# Side-chain swaps in a minibinder against a DUF3135 protein

Our target is a bacterial protein containing a DUF3135 domain, and the sequence we use may be just one domain of it.

Target sequence: MQPHTKRQFSPDELSERARRHAMKSRENLQVASRLLELFPQILRSLKKSVSGKGARADREALIHPEYQSKVDQYIQVLGEGLEARIQFETHRMMLQAMQSQNAFHRVLQQKRFSNNPLK

Our 63-residue, three-helix minibinder starts as: MATFLSDEKIERYLKFSERLPKHKSAQRFVRLLKKMIRRYLKRGGIGNLEKDLKELTKVAQEW

Predicted complex (target, then binder):
């Protein structure tokens, strides 16, 4: 015996989920922008700890675990933002499909009833 | 370092972006991310990463 469920989420639930995904995407872009602004500061600090100059100091700062950890964080934040944007569009497409399906069924029902008038 | 996004996730993003053609910026972002991760892995985190990070943000601001 299978339970009869027409869809997993109501239109209101899909709309709310879409809003949350859109917010997540925007928030992640803002966080990524702030992280991007920190990289010059982190590199300057790491160069001081090396005491060298030029390309060798730059290279040693770039491979430093602290810098690489921030790069990983930045990539993850941007990737999660993209994923949220894709989920937002998916939920909007699902909502649009439900609305189109309902409108189509309404038109079919109206045509059946309009063929019935003895009035 | 590049454990953030696996090849499987990147392929999923590419397929998703193809189904949403109005999001060409999202497709461009995923391609740049994939290229950057592969470069970053091959070079062990050495290279012009700062330029690549700035480019990713610029593309992301368009979506």
């Amino acid at each position: 015996m299978q339970p009869h469920t027409k869809r997993q989420f109501s239109p209101d639930e899909l709309s709310e989920r879409a809003r949350r995904h859109a917010m997540k995407s925007r928030e992640n872009l803002q966080v990524a922008s702030r992280l991007l602004e920190l990289f010059p500061q982190i590199l300057r600090s790491l160069k001081k700890s090396v005491s060298g100059k030029g390309a060798r100091a730059d290279r040693e700062a770039l491979i430093h675990p602290e810098y690489q950890s921030k790069v990983d964080q930045y990539i993850q934040v941007l990737g999660e933002g993209l994923e949220a944007r894709i989920q937002f569009e998916t939920h909007r497409m699902m909502l649009q499909a439900m609305q189109s399906q309902n409108a189509f069924h309404r038109v079919l029902q109206q045509k059946r009833f309009s063929n019935n008038p003895l009035k | 370092m590049a454990t953030f996004l696996s090849d499987e996730k990147i392929e999923r993003y590419l397929k998703f972006s193809e189904r949403l053609p109005k999001h060409k910026s999202a497709q461009r972002f995923v391609r740049l991310l994939k290229k950057m991760i592969r470069r970053y892995l091959k070079r062990g985190g050495i290279g012009n990463l700062e330029k690549d990070l700035k480019e990713l943000t610029k593309v992301a601001q368009e979506w």

The site is helical. Target residues L36, F39, V71, Y74, I75, L78, L82 and I86 offer a largely hydrophobic surface, accompanied by polar residues such as S33, Q68, D72 and E83. All the structures and binding outcomes we discuss come from computation, with none measured.

Swaps are always in the binder, and each trial is compared with the parent sequence, meaning the best design so far.

## Trial 1: S6E+Y13W

We begin with loop residue S6, which has no steady target contact, and Y13, which rests on target E83 from helix 1. The pair is predicted to be deleterious, and we keep the starting design. The variant cannot be placed reliably, so there are no new contacts to explain why.

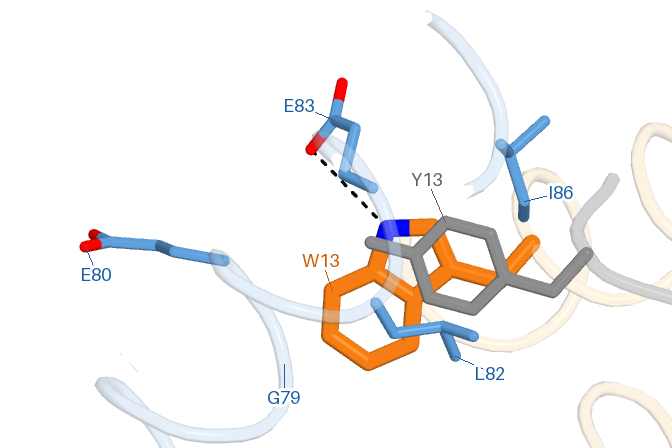
Y13W near target G79, L82 and E83, with the old side chain gray, the new one orange and target residues blue. In every panel, a dashed line is a polar contact in that particular model; the text follows the consensus of the predictions, so the two can differ.

## Trial 2: F4V+F16Q+F29M+L33T

Binder F4 and L33 touch target I75, while F16 meets target I86 and F29 covers target L78 and L82. Together, these swaps are predicted to be deleterious. No dependable pose emerges, probably because smaller or more polar side chains strip away too much hydrophobic packing.

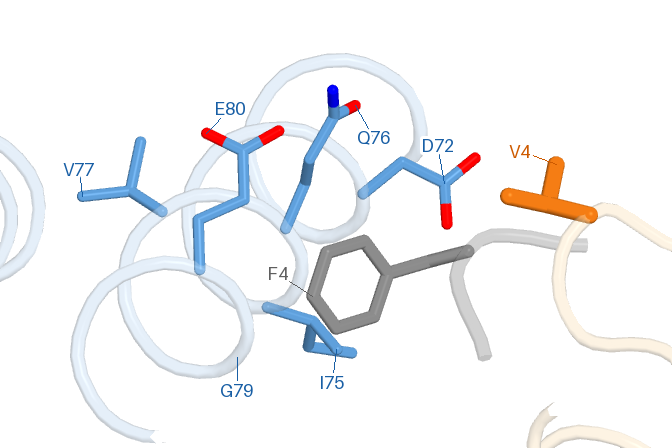
F4V on the parent's pose, near target D72, I75 and Q76.

## Trial 3: Y13W+F16M+R28K+T57H

Y13 and F16 lie against target E83 and I86 respectively, and R28 has no regular partner. In helix 3, T57 touches target L36 and hydrogen-bonds to Y74. This combination is predicted to be beneficial and becomes the parent sequence.

W13 spreads over target G79, L82 and E83, hydrogen-bonding to the last. M16 meets target E83 and I86, while K28 stays unengaged. H57 packs against target A32, S33, L36 and Y74, with hydrogen bonds to S33 and Y74. Larger rings with polar atoms plausibly suit these mixed surfaces, though no swap is isolated. Notice that Y13W also appeared in trial 1: its context matters.

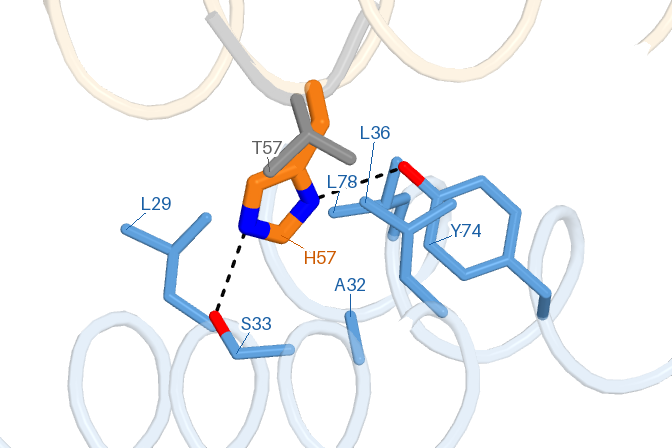
T57H beside target A32, S33, L36 and Y74.

## Trial 4: K9I+Y40H

In this parent, K9 in helix 1 hydrogen-bonds to target Q76, and Y40 in helix 2 to target Q68. Swapping both is predicted to be beneficial, and we carry them forward.

The binder shifts its pose. I9 lies against target Q68 and D72, while H40 makes no lasting contact. Binder R12 gains a salt bridge to target D72, and binder F4 reaches target I63 and forms a backbone hydrogen bond to Q68. The new seating may more than repay the lost hydrogen bonds.

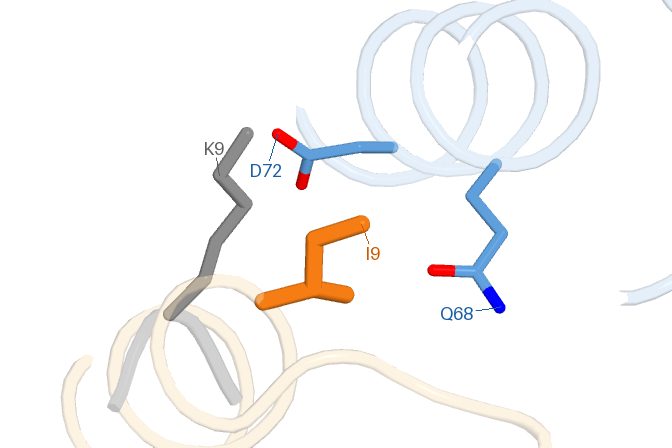
K9I near target Q68 and D72, with the old binder laid onto the new pose.

## Trial 5: S25V+L49F

S25 in helix 2 only grazes target L82, and L49 in helix 3 leans on target Y67. The result is predicted to be neutral, so the parent stays. V25 now packs against target L82 and F49 against V71. Apparently, extra hydrophobic bulk need not bring a net gain.

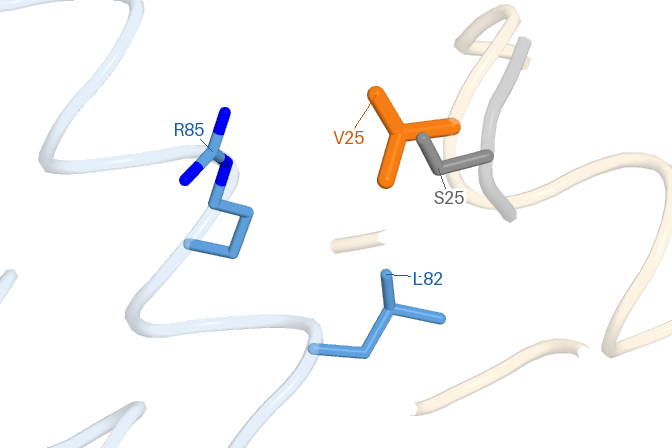
S25V beside target L82 and R85.

## Trial 6: L5A+L53R

L5 brushes target Q68. L53 nestles among target F39, V71 and Y74, with a backbone hydrogen bond to Y74. This pair is predicted to be strongly deleterious, and no reliable pose remains. Burying arginine's charge in a hydrophobic pocket is a likely cause, although L5A may contribute.

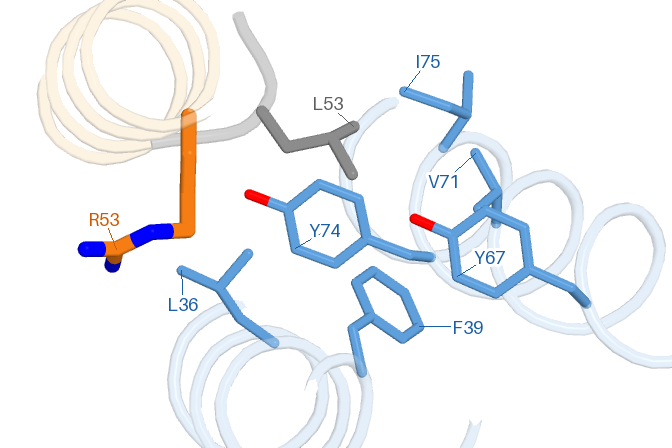
L53R on the parent's pose, among target F39, V71 and Y74.

## Trial 7: L20Q+A26I+K54E+L56D

L20 touches target L82 and E83, A26 touches target L82, and L56 touches target L78; K54 has no steady partner. The set is predicted to be strongly deleterious, leaving the binder's position uncertain. Glutamine and aspartate probably suit the target's leucines poorly, and isoleucine may crowd the space alanine occupied.

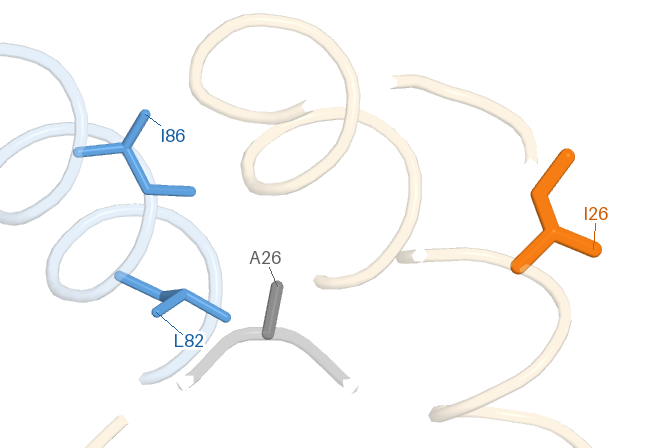
A26I on the parent's pose, near target L82 and I86.

## Trial 8: L49Y+E50D

These neighbors in helix 3 contact target Y67 and L43, respectively. Changing them together is predicted to be strongly deleterious. Y49 only skims target Y67 and V71, D50 loses its partner, and binder F4, L20 and H23 each shed packing. The shorter aspartate or tyrosine's hydroxyl may unsettle the fit across the interface.

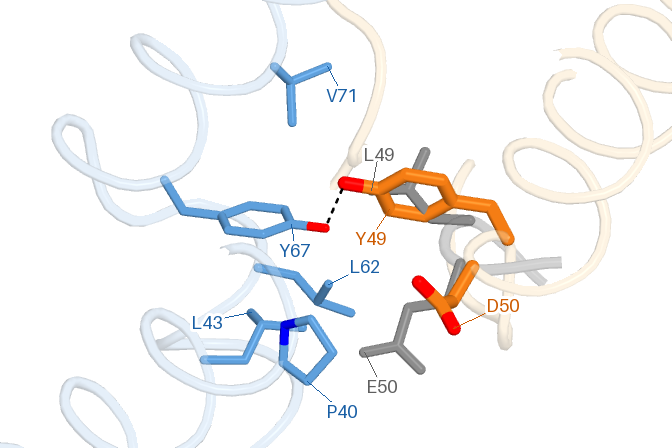
L49Y+E50D near target L43, Y67 and V71.

## Trial 9: M16L+I46A+L49S+W63V

M16 now sits on target I75, Q76 and G79, I46 on target L62, and L49 on target Y67. The terminal W63 covers target G81, L82 and R85. The overall effect is predicted to be neutral, and we retain the parent.

L16 keeps target I75 and G79, and V63 keeps target L82 and R85, but A46 and S49 scarcely reach their partners. New contacts from binder N48, E50 and K54 may compensate.

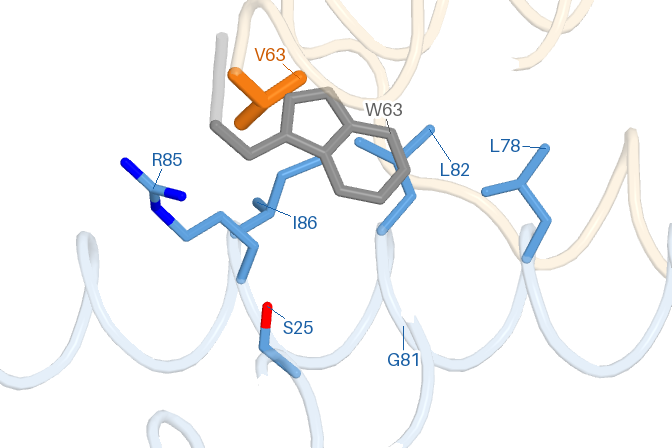
W63V beside target G81, L82 and R85.

## Trial 10: F4Y+H23I

Both sit in loops. F4 packs against target R59 and I63, its backbone bonded to Q68, and H23 meets target I86. These swaps are predicted to be neutral and are not kept. Y4 preserves the target I63 and Q68 contacts and hydrogen-bonds to R59, while I23 still meets target I86. The replacements seem to do much the same job.

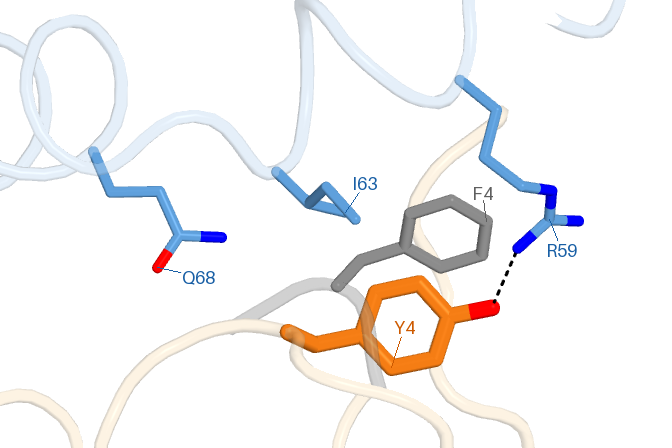
F4Y among target R59, I63 and Q68.

## Trial 11: T3I+F4L+L20F+L33Y

T3 grazes target I63, next to F4's contacts with target R59, I63 and Q68. L20 rests on target L82 and E83, and L33 on target I75. The combination is predicted to be strongly deleterious.

The pose moves: I3 meets target Q68 and F20 reaches target I86 and T90, but L4 and Y33 make only glancing contact. Binder I9 and R12 lose target D72. This may undo the seating gained in trial 4.

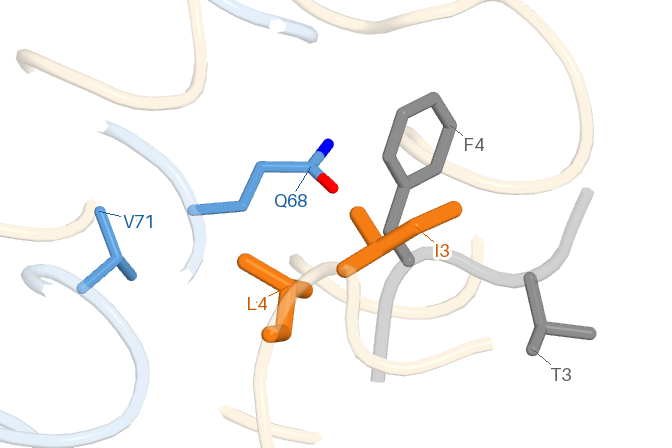
T3I+F4L near target Q68 and V71, with the old binder laid onto the new pose.

## Trial 12: L5H+E50K

L5 lightly touches target Q68, and E50 lies against target L43. Here the change is predicted to be strongly deleterious, with no trustworthy pose. Such modest contacts do not explain so large an effect. Either residue might matter to the binder's own structure.

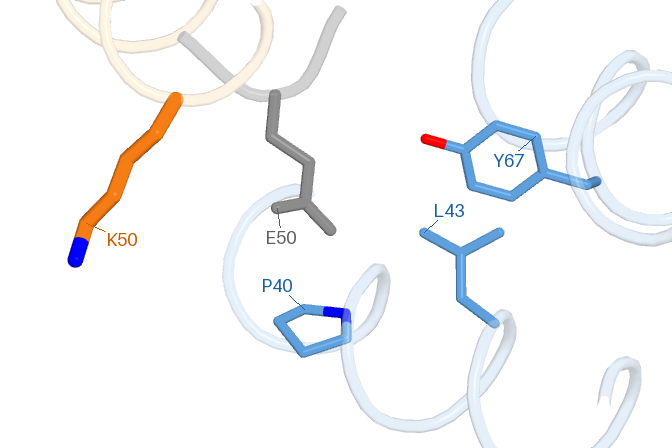
E50K on the parent's pose, near target P40, L43 and Y67.

## Trial 13: I9K+W13I

I9 contacts target Q68 and D72. In the current pose, W13 covers target V71 and I75 and hydrogen-bonds to D72. Replacing both is predicted to be strongly deleterious, and the binder finds no convincing placement. Isoleucine lacks tryptophan's broad ring and hydrogen-bond donor, while restoring lysine may disfavor the current seating.

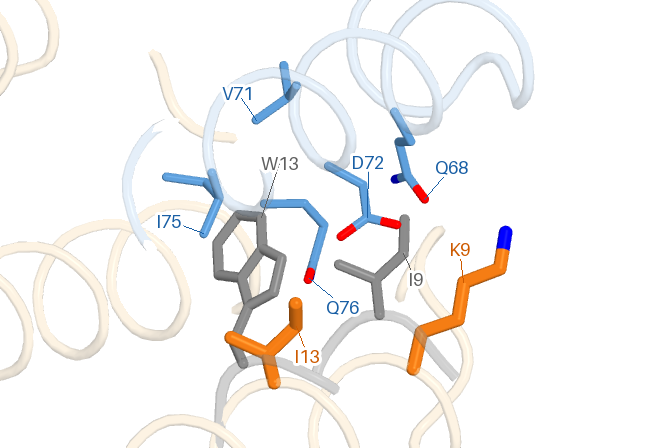
I9K+W13I on the parent's pose, near target Q68, V71, D72 and I75.

## Trial 14: I46E+W63V

Loop residue I46 touches target L62. W63 packs against target G81, L82 and R85, with a backbone hydrogen bond to R85. The pair is predicted to be beneficial, giving us a new parent sequence.

E46 has no steady contact, and V63 meets target L82, R85 and I86. Binder P21, F29 and K54 gain packing, while L20, A26 and L56 lose some. A smaller terminal residue may let the helices settle differently, but W63V was also in the neutral trial 9, so we cannot credit it alone.

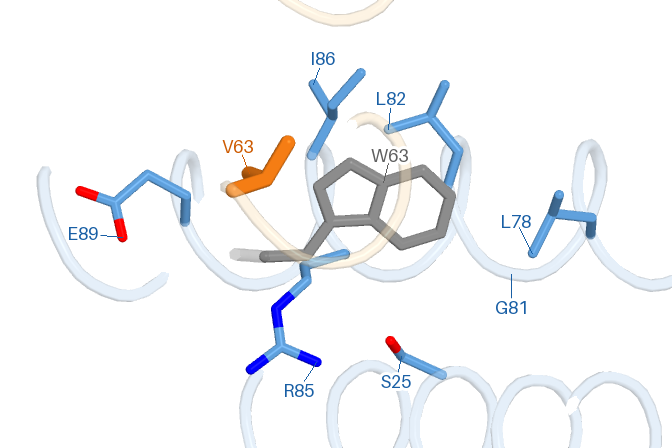
W63V beside target L82, R85 and I86.

## Trial 15: R19K+H23Y

R19 in helix 1 forms a salt bridge with target E83, and H23 rests on target I86. These swaps are predicted to be strongly deleterious. Y23 still touches target I86, but K19 loses the bridge despite keeping its charge. Arginine's reach and hydrogen-bonding geometry may matter, although tyrosine's bulk could also interfere.

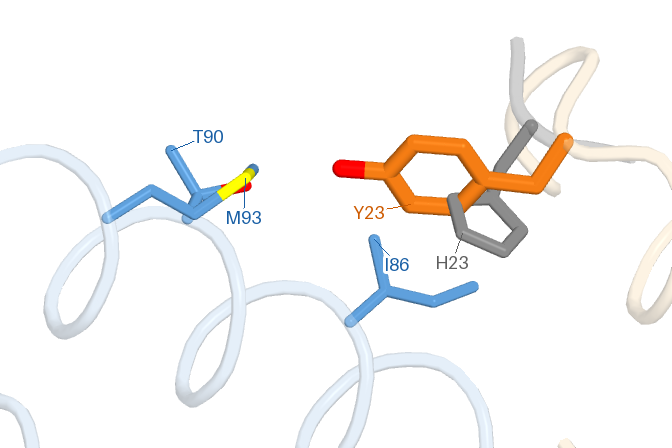
H23Y near target I86, T90 and M93.

## Trial 16: F4L+L5Y+H23N+F29R

F4 contacts target L62, I63 and Q68, and L5 brushes target Q68. H23 meets target I86, while F29 covers target L78, G79 and L82. The set is predicted to be strongly deleterious, and no reliable pose is found. Arginine probably suits F29's hydrophobic patch poorly, and losing F4's ring may add to the cost.

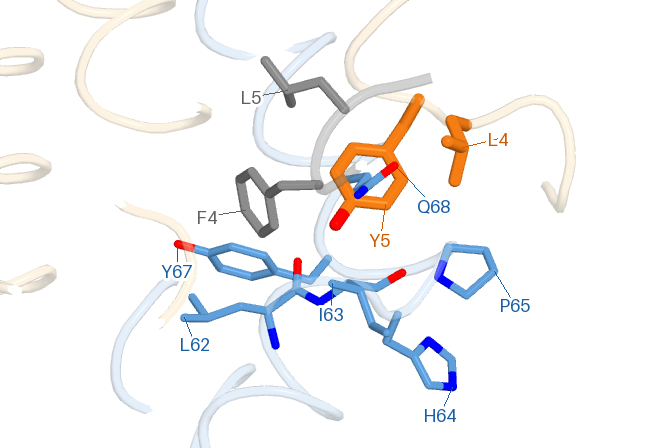
F4L+L5Y on the parent's pose, near target L62, I63 and Q68.

## What this target wants from a binder

The best design comes from trial 14 and carries K9I+Y13W+F16M+R28K+Y40H+I46E+T57H+W63V. It is predicted to bind far better than the start, with a confidently modelled interface.

Final sequence: MATFLSDEIIERWLKMSERLPKHKSAQKFVRLLKKMIRRHLKRGGEGNLEKDLKELHKVAQEV

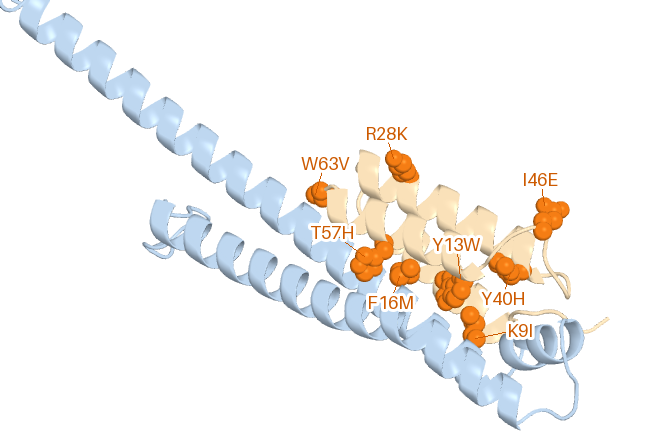
The final complex, with the target pale blue, the binder pale orange and side chains that differ from the start as orange spheres.

Remembering that these swaps came in groups, the predictions favor a hydrophobic center: binder L53 among target F39, V71 and Y74, binder F29 over target L78 and L82, and binder M16 and L33 on target I75. They also favor an aromatic ring at binder position 4, near target I63, and a compact hydrophobic residue at 9.

Around that center, they favor rings that both pack and hydrogen-bond, with binder W13 reaching target D72 and binder H57 reaching target S33 and Y74. Binder arginines 12 and 19 pair with target D72 and E83, and valine suffices at binder position 63.

The predictions discourage charge at binder positions 29 and 53, and stripping several hydrophobic contacts at once. Be cautious, too, with binder L5, L20 and E50: every variant that changes one of them is predicted to be strongly deleterious, though none changes it alone.